Researcher: What surface does the binder cover on our target, a glutaredoxin domain-containing protein from the leotiomyceta fungi?

The target sequence is MFILRRLFQTAALPEAMAAAKTKAQQIIDENGVAVFSKSYCPYCNATKRLLDSVGAKYYVLELDQVSDGSEIQSALEEMTGQRTVPNVFINRKHIGGNSDVQARKDDLKDLLAEAGAI

The starting binder, a 69-residue minibinder, is QEEEELESLDEEELIRMFRDFMEDFFDYYEEQRPKGFDPEQFIREFQIWMRVFLEELRKRLRRRRRKNQ

Predicted starting complex, target first:
């Protein structure tokens, strides 16, 4: 699977990867909560619903709706080890995907308050 | 014009959207599940993902028609 994926995926140029990594980091740094998402992902929707239910302010980048989305997704994988969406950051810390955010329900409000998101 | 109407490049865009969708679904399925293929679980998850994909596709096609008119 991994070898075939690399053959089908156009390898990003080093400069494009560096730019995508810088953009991803800037989004993470500038927002108390950053959600890297795709609009067709049901678990991205579940994460958004949870954050909405507690009144969180969060930034969403829909990777399927931006021209550099695939580069940003690859940069996030390099930075965190996670390629999948949702890819969630709170207070600049990598939380993970939907299952990771749902597992943090008990202290989610405290995390969000520390991030300035509630 | 006929070219804009006939193409709208929907076919190539649709194929790309579906390929990207399939890649994300497979990445999710492999990350969230242990090794080993379970066809019933695969189908259930695929149906969930496909339903949301089709809703999003319908929204984009509706927006595109309004923009092109």
């Amino acid at each position: 699977m991994f070898i075939l994926r690399r053959l089908f995926q156009t390898a990003a140029l080093p400069e494009a990867m560096a730019a995508a990594k810088t953009k991803a980091q800037q989004i993470i740094d500038e927002n108390g909560v950053a959600v890297f998402s795709k609009s067709y992902c049901p678990y991205c929707n579940a994460t958004k619903r949870l954050l909405d239910s507690v009144g969180a302010k969060y930034y969403v980048l829909e990777l399927d709706q931006v021209s550099d989305g695939s580069e940003i997704q690859s940069a996030l994988e390099e930075m965190t080890g996670q390629r999948t969406v949702p890819n969630v950051f709170i207070n600049r810390k990598h939380i993970g995907g939907n299952s990771d955010v749902q597992a943090r329900k008990d202290d989610l409000k405290d995390l969000l308050a520390e991030a300035g998101a509630i | 014009q006929e070219e804009e109407e006939l193409e709208s490049l929907d076919e190539e865009e649709l194929i790309r959207m579906f390929r990207d969708f399939m890649e994300d679904f497979f990445d999710y399925y492999e990350e969230q599940r242990p090794k080993g293929f379970d066809p019933e679980q695969f189908i259930r998850e695929f149906q969930i993902w496909m339903r949301v994909f089709l809703e999003e596709l319908r929204k984009r096609l509706r927006r595109r028609r309004r923009k092109n008119q």

Modeller: Its two helices lie over the target's loop from Lys38 to Cys41 and the adjoining helical residues Pro42 and Tyr43. Polar target residues, including Asp64, Gln65, Gln73, Arg83 and Thr84, surround that patch. All structures and binding effects here are computed, not measured.

Researcher: The first round mutates the binder with F21H and E45R. Phe21 rests against target Tyr40, and Glu45 hydrogen-bonds to target Tyr43. Where does this variant stand relative to the start?

Modeller: Far behind in predicted binding. No reliable pose emerges. A more polar ring beside Tyr40 or the reversed charge beside Tyr43 could be responsible. The start remains the working design.

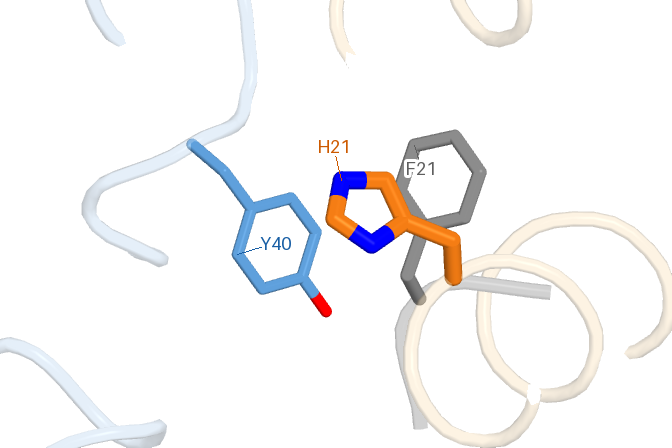
F21H beside target Tyr40, with the old side chain gray, the new one orange and target residues blue. Dashes in these pictures mark polar contacts in a single prediction; a bond that most other predictions lack is treated as absent in the text.

Researcher: D27N and R60Y replace residues that form salt bridges, Asp27 with target Arg83 and Arg60 with target Asp64. Help, hindrance or neither?

Modeller: A predicted hindrance, so neither is kept. Asn27 hydrogen-bonds to target Arg5, Tyr60 finds no lasting partner, and binder Glu56 loses its bond to target Gln65. Binder Glu23 takes over Arg83 and, with Met22, touches target Phe8, but that apparently fails to make up for the losses.

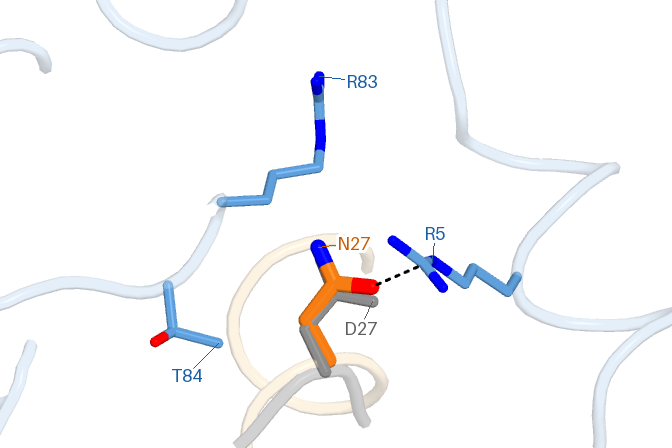
D27N with target Arg5, Arg83 and Thr84.

Researcher: Next come D27K, V52A, E56Q and R60M. Besides those bridging residues, they alter Val52, which sits on target Tyr40 and Pro42, and Glu56, which hydrogen-bonds to target Ser39 and Gln65. Explain what they do to binding.

Modeller: They severely impair predicted binding, leaving no dependable pose, and are dropped. Lys27 may repel target Arg83, and alanine offers less surface to Pro42, but the causes cannot be separated.

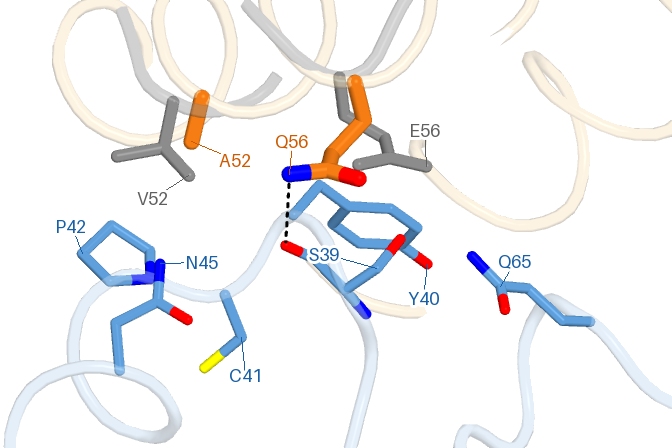
E56Q and V52A with target Ser39, Tyr40, Pro42 and Gln65.

Researcher: E45F and E56H put rings in place of the glutamates bonded to target Tyr43 and to Ser39 and Gln65. Where does that variant stand?

Modeller: Far behind the working design in the prediction, with no trustworthy placement. Phenylalanine cannot keep the hydrogen bond to Tyr43, and histidine may fit poorly by Ser39. Both are discarded.

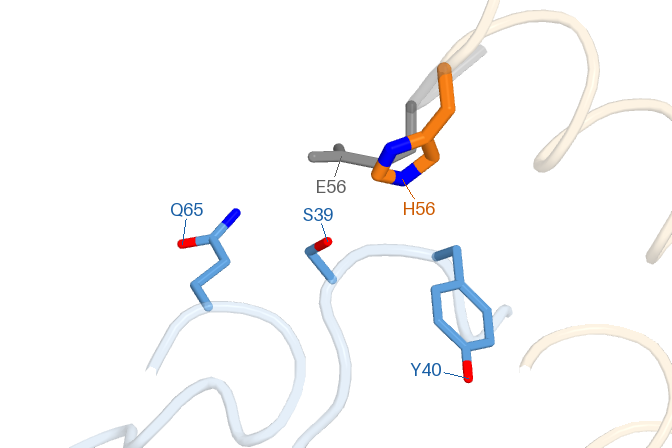
E56H with target Ser39, Tyr40 and Gln65.

Researcher: Q47R changes a glutamine in the binder's second helix that has no regular contact with the target. Your verdict?

Modeller: A help to predicted binding, and it enters the working design. Arg47 makes no consistent contact either, so the interface does not explain the gain.

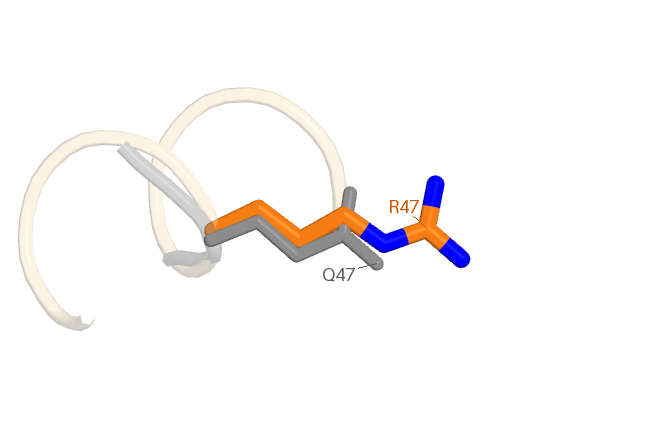
Q47R, with no target residue close enough to draw.

Researcher: Now E23F, E31D, Q41I and I48L. Binder Glu23 and Gln41 have no stable partners, Glu31 touches and hydrogen-bonds to target Thr84, and Ile48 rests on target Pro42. What happens to binding?

Modeller: It is predicted to improve, and all four are carried forward. Phe23 lies against target Leu4, Arg5 and Phe8, while Leu48 reaches Tyr43 as well as Pro42. Asp31 still touches Thr84 without the hydrogen bond, and Ile41 stays out of contact. Added nonpolar packing is a plausible reason, though no single mutation can take the credit.

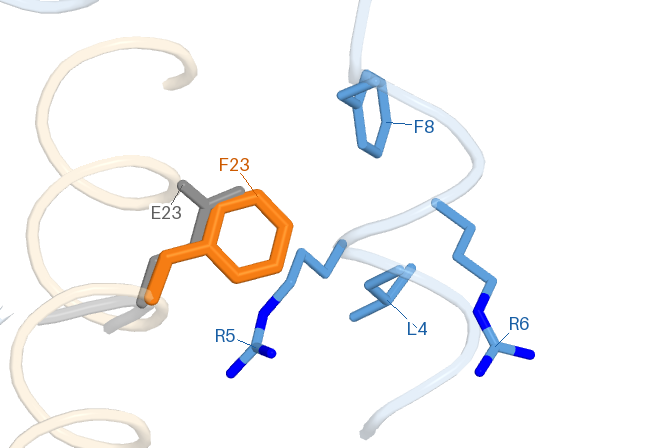
E23F with target Leu4, Arg5, Arg6 and Phe8.

Researcher: F23N and F53I replace that new ring and Phe53, which leans on target Tyr40. How does this compare with the working design?

Modeller: It falls far behind in modelled binding and is rejected. Asn23 retains only target Phe8, and Ile53 loses Tyr40. The pose shifts: binder Phe18, Met22 and Phe26 meet the target's first helix, while hydrogen bonds to target Ser39, Tyr40 and Gln73 disappear. Losing packing at both places probably unseats the binder.

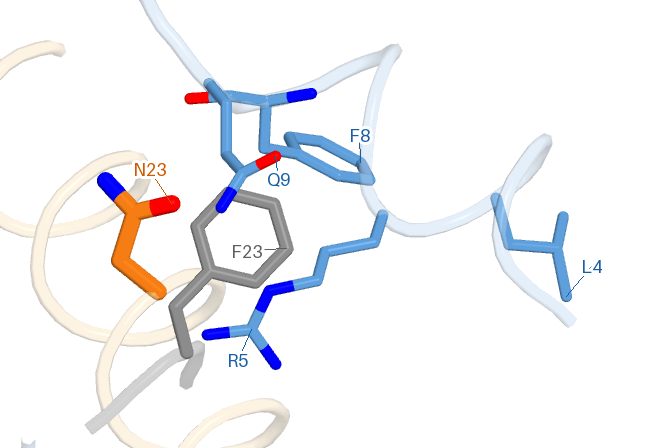
F23N with target Leu4, Arg5, Phe8 and Gln9.

Researcher: R33Y is in the binder's loop and K67E near the end of its second helix. Neither original residue holds on to the target. Help or hindrance?

Modeller: A predicted help, and both join the working design. Neither new residue engages the target, and binder Phe26 loses a contact with target Met1, so the contacts leave this gain unexplained.

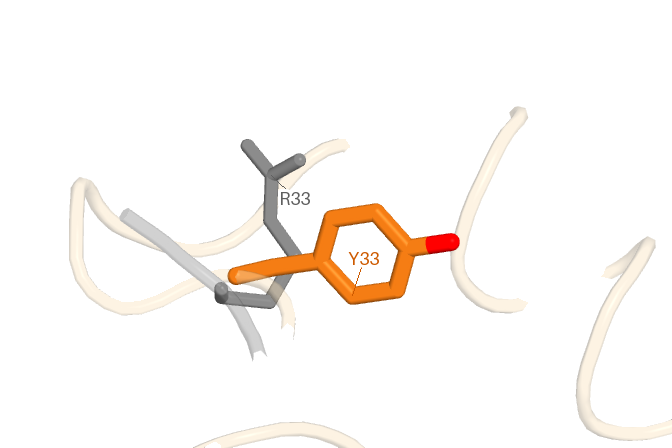
R33Y, with no target residue within drawing range.

Researcher: F21M trades the ring against target Tyr40 for methionine. Explain its effect.

Modeller: Predicted binding is essentially unchanged, so Phe21 stays. Met21 also packs against Tyr40, suggesting that a flexible nonpolar chain can stand in for the ring.

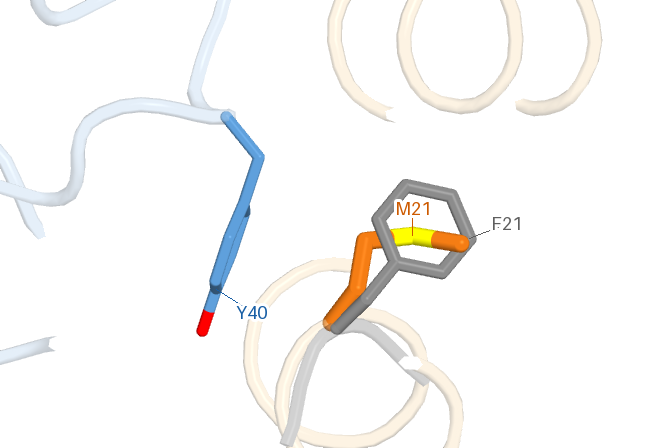
F21M beside target Tyr40.

Researcher: Consider R19E, F21L, E45D and V52K. Binder Arg19 has no fixed partner, Phe21 touches target Tyr40, Glu45 bonds to and now also packs against target Tyr43, and Val52 covers Tyr40 and Pro42. Where do these leave us?

Modeller: Far behind, by prediction, without a credible pose, and none is kept. Lysine brings a charge onto a largely nonpolar patch, and aspartate may be too short to reach Tyr43, although the other mutations could contribute.

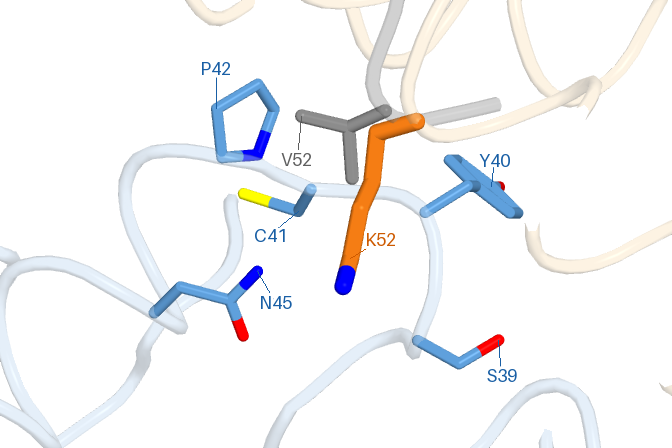
V52K with target Ser39, Tyr40, Cys41, Pro42 and Asn45.

Researcher: E5I alters a glutamate early in the binder's first helix, with no persistent target contact. Does it help or hinder?

Modeller: Neither, really, in the prediction, so Glu5 stays. Ile5 is also off the interface, and binder Phe26 regains target Met1 to no evident benefit.

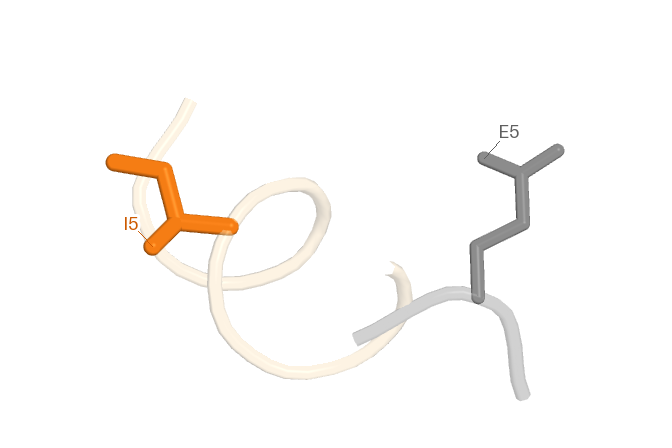
E5I, with the old binder laid onto the new pose and no target residue near enough to show.

Researcher: F21M returns, paired with E56V. Phe21 touches target Tyr40, while Glu56 bonds to target Ser39 and Gln65 but lies near the like charge of Asp64. What do they do to binding?

Modeller: They leave computed binding about the same and are not adopted. Met21 keeps Tyr40, and Val56 packs against Ser39 and Tyr40. Glu56's hydrogen bonds go, as do binder Arg60's links to Ser39 and Asp64. New packing and relief from repulsion may offset those losses, so these polar links look replaceable.

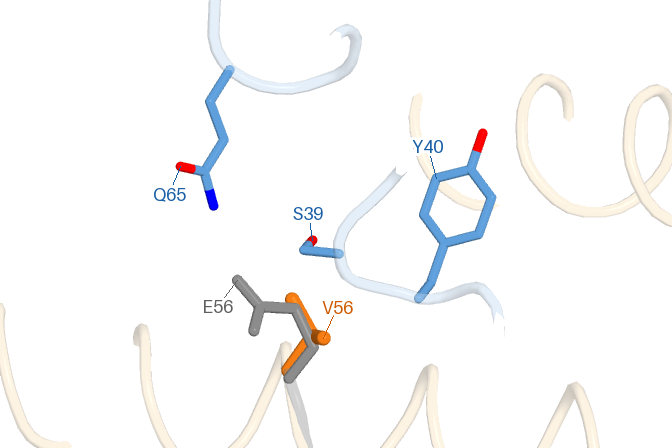
E56V with target Ser39, Tyr40 and Gln65.

Researcher: Q32R lengthens a residue that only grazes target Ser99. Where does it stand?

Modeller: Level in predicted binding, so Gln32 remains. Arg32 finds no steady partner, and binder Glu45 loses its packing against target Tyr43. Neither change seems to matter much.

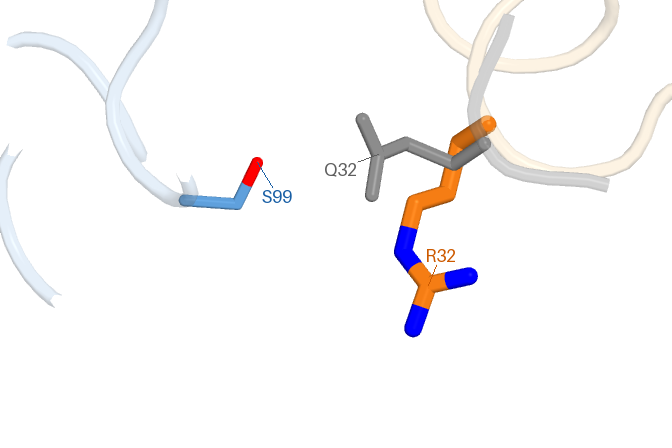
Q32R near target Ser99.

Researcher: Y28S and V52G shrink Tyr28, which lies against target Tyr43, and Val52, over target Tyr40 and Pro42. Your verdict?

Modeller: A major predicted hindrance, and both are dropped. Ser28 only brushes target Tyr43, Thr84 and Val85, and Gly52 scarcely reaches Tyr40. Binder Glu45 and Leu48 stop packing against Tyr43, and Phe53 against Tyr40. The central packing seems to loosen, and glycine may also destabilize the helix.

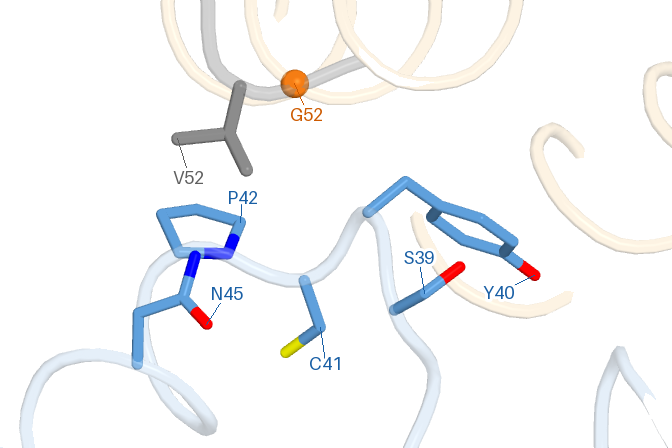
V52G with target Ser39, Tyr40, Cys41, Pro42 and Asn45.

Researcher: Now Y28S comes with Q32R, again replacing the ring on target Tyr43 and the glutamine at the edge of Ser99. Explain the effect.

Modeller: Predicted binding hardly changes, and the working design stands. Ser28 makes only glancing contact and binder Leu48 loses Tyr43, but Arg32 now lies against Tyr43 and hydrogen-bonds to it and Ser99. Arginine may fill the space the tyrosine vacates. That points toward V52G in the previous round, though this compensation clouds the comparison.

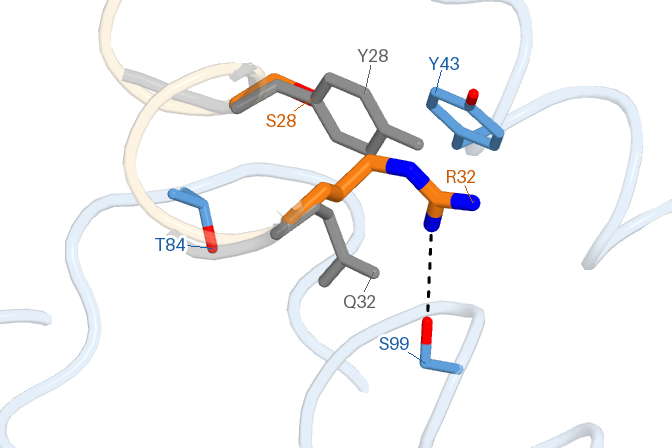
Q32R and Y28S with target Tyr43, Thr84 and Ser99.

Researcher: D24W replaces an aspartate that nestles against target Lys38 and Tyr40, forms a salt bridge with Lys38, and hydrogen-bonds to Tyr40 and Gln73. How does it compare?

Modeller: It is predicted to fall far behind, with no convincing pose, so Asp24 stays. This mutation comes alone, making the attribution clear. Tryptophan probably crowds a polar site suited to a small, negatively charged side chain.

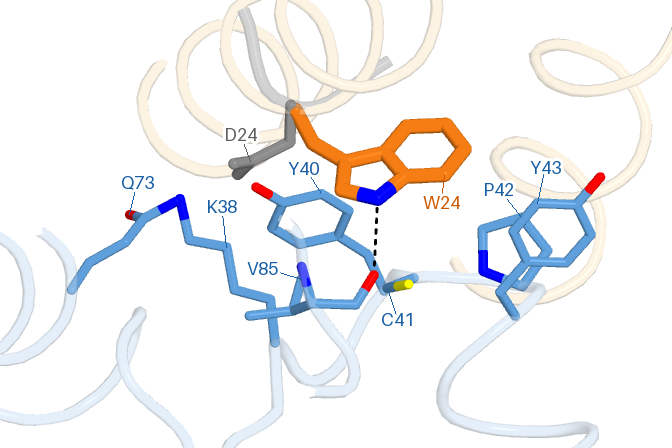
D24W with surrounding target residues, including Lys38, Tyr40 and Gln73.

Researcher: Q32E and F53L change the glutamine skimming target Ser99 and the ring on target Tyr40. Help, hindrance or neither?

Modeller: Neither, according to the prediction, and they are not kept. Glu32 hydrogen-bonds to Ser99, and Leu53 preserves the Tyr40 contact. Isoleucine lost that contact earlier, so shape may matter at position 53, but that variant also carried F23N.

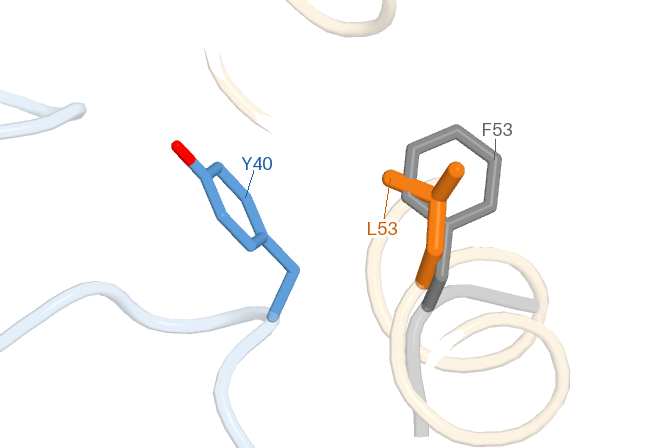
F53L beside target Tyr40.

Researcher: Take F21L, E45N, L48Y and R60I. Phe21 touches target Tyr40, Glu45 bonds to Tyr43, Leu48 covers Pro42 and Tyr43, and Arg60 links to Ser39 and Asp64. What do these do?

Modeller: They sharply impair predicted binding, and the pose is uncertain, so all are rejected. Tyrosine may crowd target Pro42 while asparagine falls short of Tyr43, but no one mutation can be blamed.

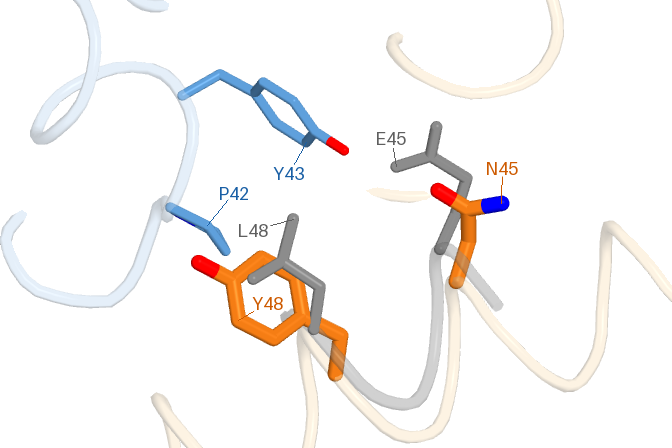
L48Y and E45N with target Pro42 and Tyr43.

Researcher: Which design comes out best overall?

Modeller: The one carrying E23F, E31D, R33Y, Q41I, Q47R, I48L and K67E. Its predicted binding is far better than the start's, and its interface is modelled with confidence.

Its sequence is QEEEELESLDEEELIRMFRDFMFDFFDYYEDQYPKGFDPEIFIREFRLWMRVFLEELRKRLRRRRRENQ

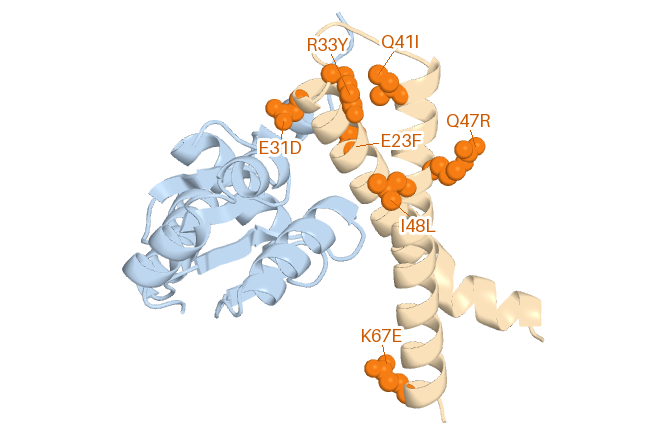
The final complex, with the target pale blue, the binder pale orange and side chains that differ from the start as orange spheres.

Researcher: So what does this target want from a binder?

Modeller: The predictions favor nonpolar cover over target Tyr40, Pro42 and Tyr43. Binder Trp49, never varied, spans that patch, flanked by Phe21, Tyr28, Leu48, Val52 and Phe53. Methionine is tolerated at 21, leucine at 53 alongside Glu32, and serine at 28 alongside Arg32. Phe23, resting against target Arg5 in the final model, arrives in a favorable group of mutations.

Around that core, they favor a small acidic residue at binder position 24, facing target Lys38, Tyr40 and Gln73. Asp27 opposite target Arg83 and Glu45 on target Tyr43 also look worth keeping, while the polar links of binder Glu56 and Arg60 can give way to packing by valine at 56.

Avoid bulk at 24, and be wary of shrinking or charging Val52 or replacing Glu45. Every variant altering either of those two fares far worse in the predictions, though always with other mutations present.